# Fitting a nanobody to a glyoxalase-like domain

This site poses a problem of mixed chemistry. Its aromatic and aliphatic side chains offer surface to bury, but they lie among acids, bases and amides that are costly to strip of water without supplying a partner. The target is a glyoxalase-like domain protein from Rhodobacterales, and the binder is a 114-residue nanobody.

Target sequence: MARITGIDGIFLRAHGPDALTGWYRRHPGVVPSRPGPQHQEAGPTAVSVFAEDDAYWPADRHWMLNLRTDDIDGLLAHLSAAGIEARTDPAWDAQGIGRFARIHDPEGTPIELREPPAA

Starting nanobody: QVQLQESGGGLVQAGGSLRLSCAASGSISGVRIEGWYRQAPGKQREFVAISYHGITNYAGSVKGRFTISRDNAKNTVYLQMNSLEPEDTAVYYCNVLKNDKQYWGQGTQVTVSA

This is the structural model for those sequences.
């Protein structure tokens, strides 16, 4: 049986594509430091379908990017030093699921950050 | 606001199976975390199973025997319990986190006889 084996790319529209590309490269580190596509480390990927009017993220965005990090405290410190506001909430941090934060890119697109539990 | 109602508990002999259901009054498509907890007489409530958009964690005592799932169309969270043991006897509660608030059901009794 034919199957999809993974997410091969994420493509964004932007008012300022060059500036936004640079922002993502510097924060939260989704593009490696060298040219080329990012090679993803192994791990589970959540895929969820929401009603179009759910308040989980702003309804004028059909997708929300969820990014995995190995060190959420270090990433939040970097973002804070760069003047990027991040929201955290102890209610989000479920035992054995991970720790979470929410940020927005410069064009208002929401991004959720997750540090999974140690293996 | 979300109201939760568990069902499917009861008396079962050791080695048996039960499926608990947790029906929600509102949509669960936007739930961040759903879970099951249990409390035996004289004990503290303990974690059983949690799911974050399909990424799951289980208490060690139930791993491999219990499975959490949900059906968004039916607004229901499930706990499939296989190979039940007398030590699984407890009141089972479902819990969801939605809009930064936790909601709890009233609980359903599961009794496993030797």
């Amino acid at each position: 049986m034919a199957r999809i084996t993974g997410i091969d790319g994420i493509f964004l529209r932007a008012h300022g594509p060059d500036a936004l590309t640079g922002w993502y490269r510097r924060h939260p580190g989704v593009v490696p430091s060298r040219p080329g596509p990012q090679h993803q480390e192994a791990g589970p990927t959540a895929v969820s379908v929401f009603a179009e009017d759910d308040a989980y993220w702003p309804a004028d965005r059909h997708w929300m990017l969820n990014l995995r990090t190995d060190d959420i405290d270090g990433l939040l410190a970097h973002l804070s030093a760069a003047g990027i506001e991040a929201r955290t909430d102890p209610a989000w941090d479920a035992q054995g699921i991970g720790r979470f934060a929410r940020i927005h890119d410069p064009e208002g697109t929401p991004i959720e950050l997750r540090e999974p539990p140690a293996a | 606001q979300v109201q939760l109602q568990e069902s499917g508990g009861g008396l079962v002999q050791a080695g048996g199976s039960l499926r608990l259901s947790c029906a929600a009054s509102g949509s669960i498509s936007g739930v961040r975390i759903e879970g099951w907890y249990r409390q035996a007489p004289g004990k503290q409530r303990e974690f059983v199973a949690i799911s974050y958009h399909g990424i799951t964690n289980y208490a060690g005592s139930v791993k491999g025997r219990f499975t959490i799932s949900r059906d968004n169309a039916k607004n229901t969270v499930y706990l499939q319990m296989n190979s039940l043991e007398p030590e699984d006897t407890a009141v089972y509660y479902c819990n969801v986190l939605k809009n930064d608030k936790q909601y709890w059901g009233q609980g359903t009794q599961v009794t496993v006889s030797a």

All structures here are modelled, so read every effect on binding as a prediction rather than a measurement. Numbering runs sequentially along each chain, without an antibody scheme. Substitutions are always in the binder, and each variant is built on and compared with the incumbent, the best design so far.

## The target's W92 helix and the loop after it

If I50→M + N57→G + L97→I were the only differences from the incumbent, would predicted binding remain the same?

Result: Yes, about the same, so the starting design stays. Binder M50 keeps target I97 but loses A94, G57 only grazes the target loop, and binder I97 keeps target A91 but loses W92. New packing by binder I33 and Y52 may offset these losses.

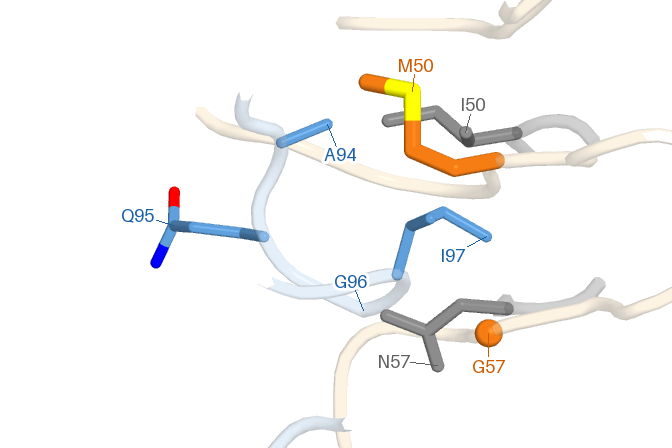
I50→M and N57→G near target A94, Q95, G96 and I97, with old side chains gray, new ones orange and target residues blue. Only one of the repeated predictions is pictured each time, with dashes for its possible hydrogen bonds; a bond that most other predictions lack is treated as absent in the text.

Can you say whether R32→M + N57→L raises predicted binding?

Result: It does, and both substitutions enter the incumbent. In CDR1, R32 forms a salt bridge with target E112 but sits near the like charge of target R102. Methionine drops both interactions, keeps target Y56 and W92, and adds F100. In CDR2, L57 trades target G96 for I97, while framework Y37 gains a hydrogen bond to target Q95. Nonpolar side chains plausibly suit both patches, though neither substitution is tested alone.

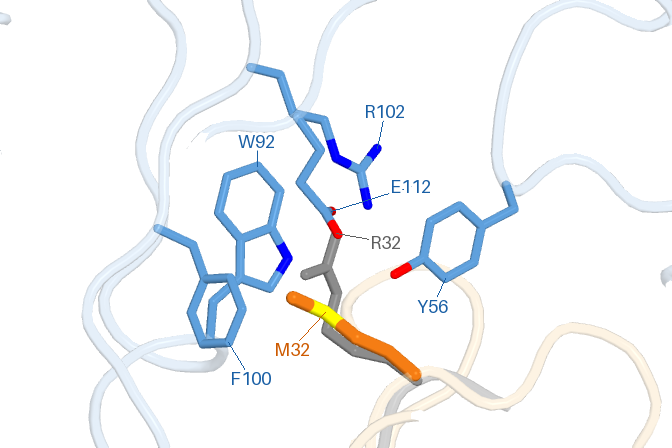
R32→M among target Y56, W92, F100, R102 and E112.

Should G30→Y + D100→S go into affinity maturation?

Result: No; it seems to undermine predicted binding severely, and no reliable bound arrangement emerges. Binder G30 lies close to target F50, D54 and Y56, perhaps leaving no room for a ring. Binder D100 makes a salt bridge with target R87, which serine cannot, and a hydrogen bond to W92. Either substitution could be responsible.

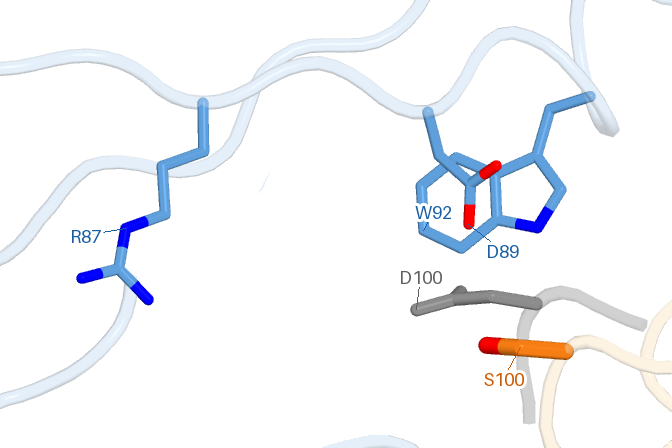
D100→S beside target R87, D89 and W92.

Does I33→Y + L97→F + Q102→L favour binding in the model, or disfavour it?

Result: It favours it, and all three are carried forward. Binder I33 rests on target Q95 and I97, whereas Y33 lies against W92 and A94 and hydrogen-bonds to the backbone of A91. In CDR3, F97 covers target A91 and W92, as leucine did, while L102 has no lasting contact. Framework Y37 and F47 now pack against target Q95. The rings may fit the helix better, but the credit cannot be divided.

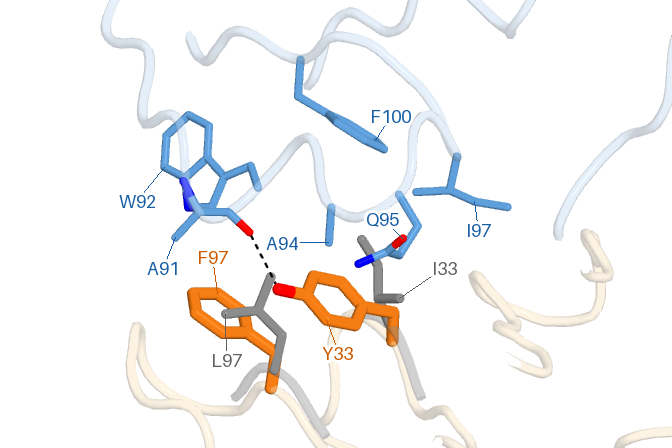
I33→Y and L97→F near target A91, W92, A94, Q95, I97 and F100.

Is S29→G + L57→Q predicted to strengthen the binder's hold?

Result: No, it weakens, and the incumbent stays. Glycine removes the hydroxyl of binder S29, and the hydrogen bonds to target D54 and the A51 backbone disappear. Binder Q57 bonds to the backbone of target G96 but gives up leucine's packing on I97 and P117, apparently too little to repay the losses.

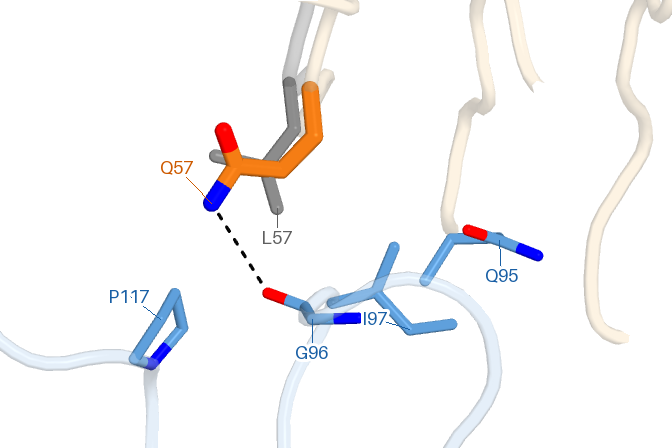
L57→Q near target Q95, G96, I97 and P117.

## CDR2 and its neighbours

With Y52→F + L57→F + F97→N as the only differences, would predicted binding remain the same?

Result: No, it would fall sharply, and the model cannot place the binder with confidence. Binder Y52 packs against target I97, F100 and R114 and hydrogen-bonds to N66 and E112. Phenylalanine keeps the ring but lacks the hydroxyl. Extra bulk at binder position 57 and a polar residue facing the target helix may also matter.

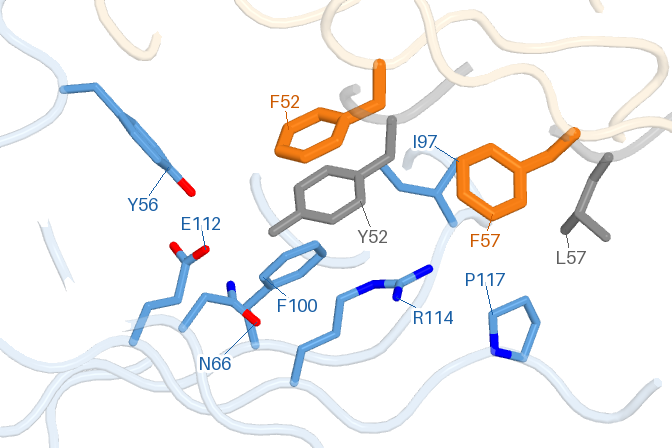
Y52→F and L57→F near target N66, I97, F100, E112, R114 and P117.

Can you tell whether I50→Y + Y52→R + F97→G raises predicted binding?

Result: It doesn't; it lowers it greatly, leaving no trustworthy complex. Binder I50 normally sits against target A94, Q95 and I97, where tyrosine may be too large. Arginine at binder position 52 could approach the positive target R114, and G97 leaves no side chain to cover W92.

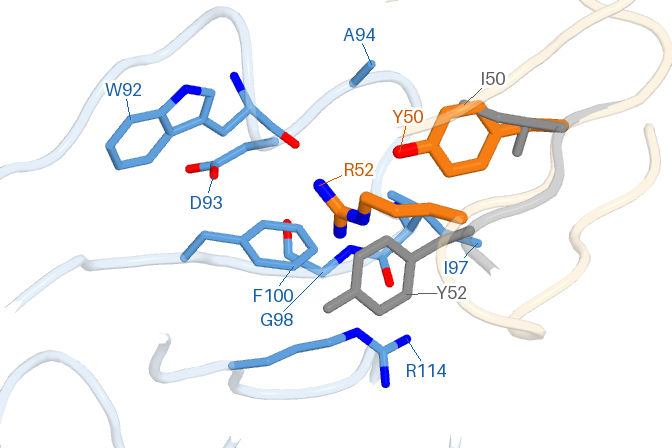
Y52→R and I50→Y, overlaid on the incumbent's pose, near target W92, A94, I97, F100 and R114.

Does S29→G + Y33→F + N99→K belong in affinity maturation?

Result: No; it seems to reduce predicted binding. Binder position 29 again loses its hydrogen bonds. Binder F33 packs against target W92, Q95, I97 and F100 but cannot bond to the A91 backbone, and the framework loses hold of Q95. Binder K99, like the asparagine before it, only brushes the target. Added packing apparently fails to replace the polar anchors.

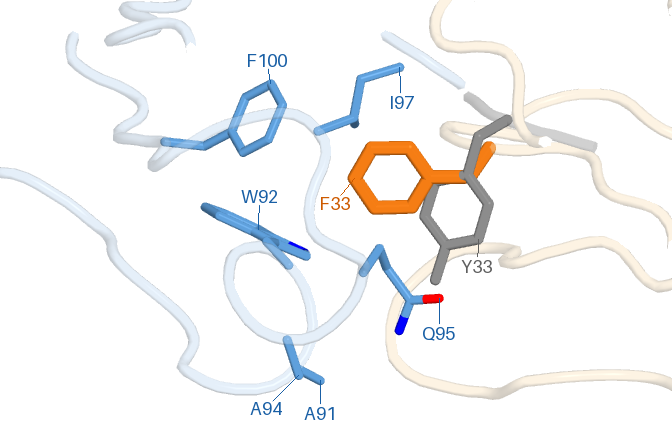
Y33→F among target A91, W92, A94, Q95, I97 and F100.

Does I50→L + N99→Y favour or disfavour modelled binding?

Result: It strongly disfavours it. Binder L50 keeps target Q95 and I97 but loses A94, and Y99 gains packing on target A55. Binder Y33 also loses target A94, and F47 loses Q95. Leucine's different branching may disturb this cluster, but such modest shifts do not explain so large a drop.

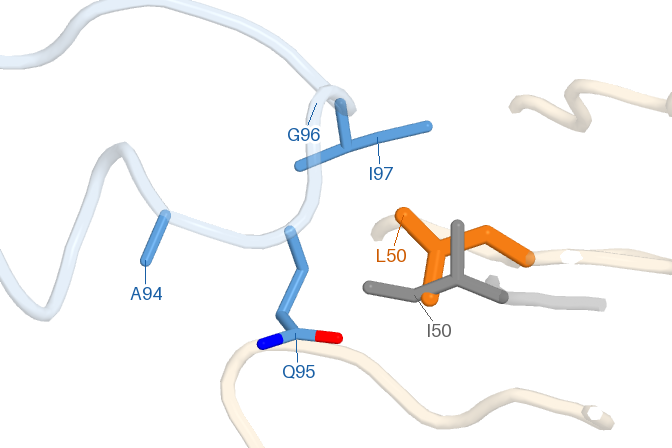
I50→L beside target A94, Q95, G96 and I97.

Is I55→Q + D100→Y expected to tighten the binder's grip?

Result: No, it gets much weaker. Binder Q55 keeps target P44 and adds a hydrogen bond to R114. Binder Y100 replaces an acid near target D89, packs against Y56 and W92, and bonds to R102 in place of W92. These look like gains, yet binder S29 loses its bond to target D54, and H53 loses packing on S48. The new contacts may displace the established fit.

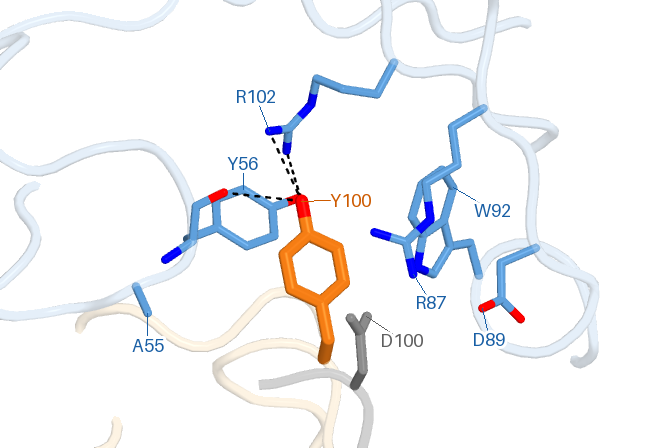
D100→Y near target Y56, R87, D89, W92 and R102.

If only S29→L + I50→M + Y52→Q changed, would predicted binding hold steady?

Result: No, it would drop steeply, with no dependable docking. Binder L29 cannot supply serine's hydrogen bonds, and Q52 lacks the ring that meets target I97 and F100. M50 appeared earlier in a neutral variant, which points suspicion toward the other two substitutions.

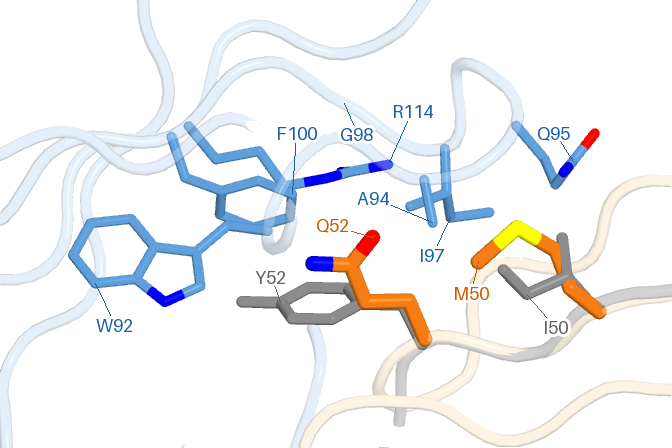
Y52→Q and I50→M, overlaid on the incumbent's pose, near target A94, Q95, I97, F100 and R114.

## The target's D54 loop

Would you say V31→E + N99→M raises predicted binding?

Result: It doesn't; it lowers it greatly. Neither binder position grips the target beforehand. Afterwards E31 just reaches target Y56, and M99 has no stable contact. Binder S29 loses its bond to target D54, and L57 loses target P117. An added acid near D54 might be unwelcome, but the contacts leave the size of the loss unexplained.

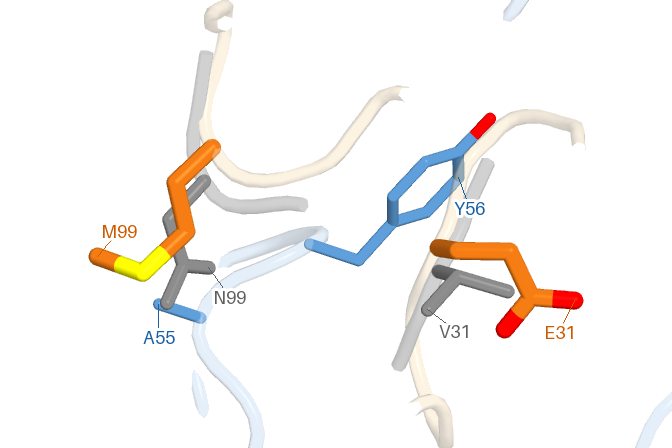
N99→M and V31→E near target A55 and Y56.

Should G30→S + F97→L advance to affinity maturation?

Result: No; it seems to weaken predicted binding. Binder S30 packs against target F50 and D54 and hydrogen-bonds to D54, but binder S29 loses its own bond to that acid and K98 loses its salt bridge. Binder L97 still touches target A91 and W92. The new serine may compete with existing partners, and the smaller leucine may also contribute.

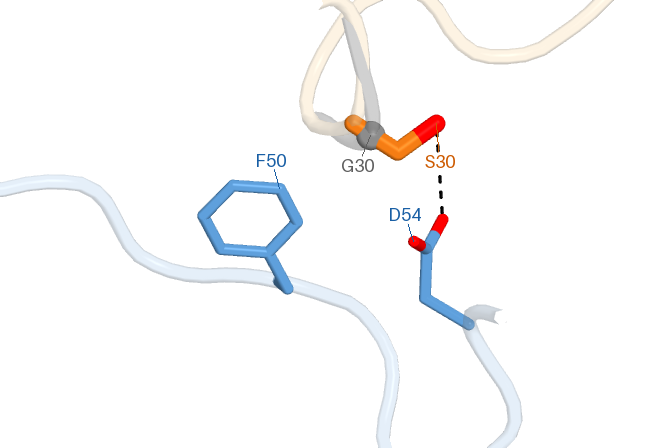
G30→S beside target F50 and D54.

## The target's aromatic patch and its rim

Is Y33→K + L57→D + D100→N predicted to favour binding or disfavour it?

Result: It disfavours it. Binder K33 moves to target Q95 and I97, abandoning A91, W92 and A94, while D57 loses leucine's packing. Binder N100 turns a like-charge encounter with target D89 into a hydrogen bond. That looks helpful locally, but charges placed against nonpolar surface probably cost more.

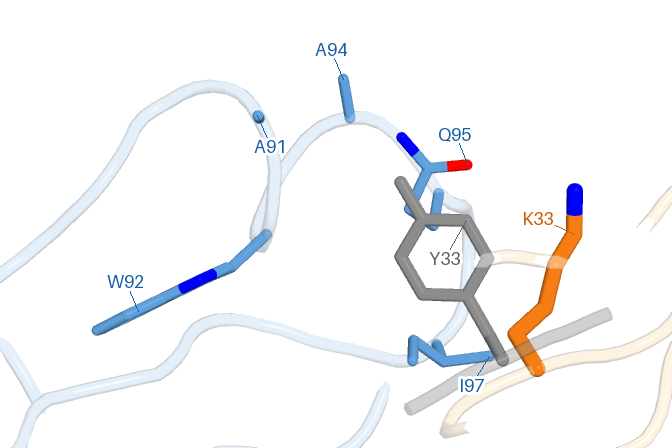
Y33→K near target A91, W92, A94, Q95 and I97.

Does Y33→F + Y52→V strengthen the binder's modelled hold?

Result: No, it weakens drastically, and the binder's placement becomes uncertain. Both hydroxyls go, and valine cannot span the surface from target I97 to E112. An earlier variant with binder F33 still docked, suggesting that losing Y52 is the greater problem.

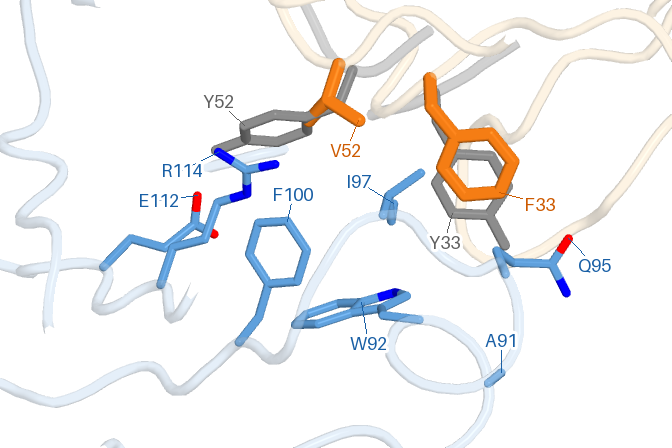
Y33→F and Y52→V near target A91, W92, I97, F100, E112 and R114.

Would predicted binding be unchanged with just M32→F + I50→F?

Result: No, it would decrease. Binder F32 retains target Y56, W92 and F100 and also presses on E112. Binder F50 keeps isoleucine's partners, while L57 loses target P117. Rigid rings may crowd these sites or shield the acid from water, though the contacts do not settle it.

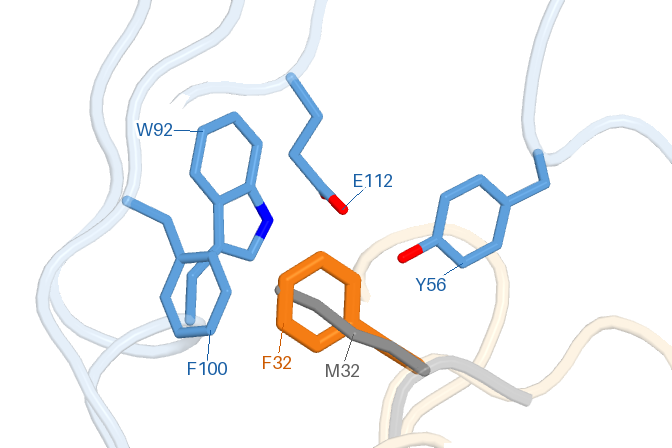
M32→F among target Y56, W92, F100 and E112.

## What this target wants

The best design overall carries R32→M + I33→Y + N57→L + L97→F + Q102→L. It is predicted to bind better than the start, with moderate confidence in its interface.

Final nanobody: QVQLQESGGGLVQAGGSLRLSCAASGSISGVMYEGWYRQAPGKQREFVAISYHGITLYAGSVKGRFTISRDNAKNTVYLQMNSLEPEDTAVYYCNVFKNDKLYWGQGTQVTVSA

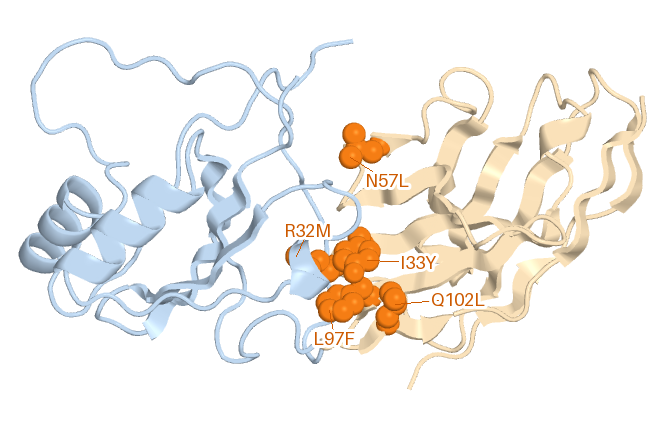
The final complex, with the target pale blue, the binder pale orange and the substituted side chains as orange spheres.

Because substitutions always come in groups, preferences at single positions are inferences. The predictions favour tyrosine at binder position 52, with its ring on target I97 and F100 and its hydroxyl toward N66 and E112. Every variant replacing it loses a reliable pose. They also favour Y33 and F97 against the target's A91–W92 helix, flexible M32 among the target's aromatics, and aliphatic I50 and L57 around target I97.

At the rim, the models favour keeping binder S29 and K98 paired with target D54, H53 with target S48, I55 on target P44, D100 with target W92, and framework Y37 and F47 on target Q95. They argue against enlarging binder G30, putting charges at 33 or 57, adding rings at 32 or 50, and gaining peripheral contacts at the expense of established hydrogen bonds.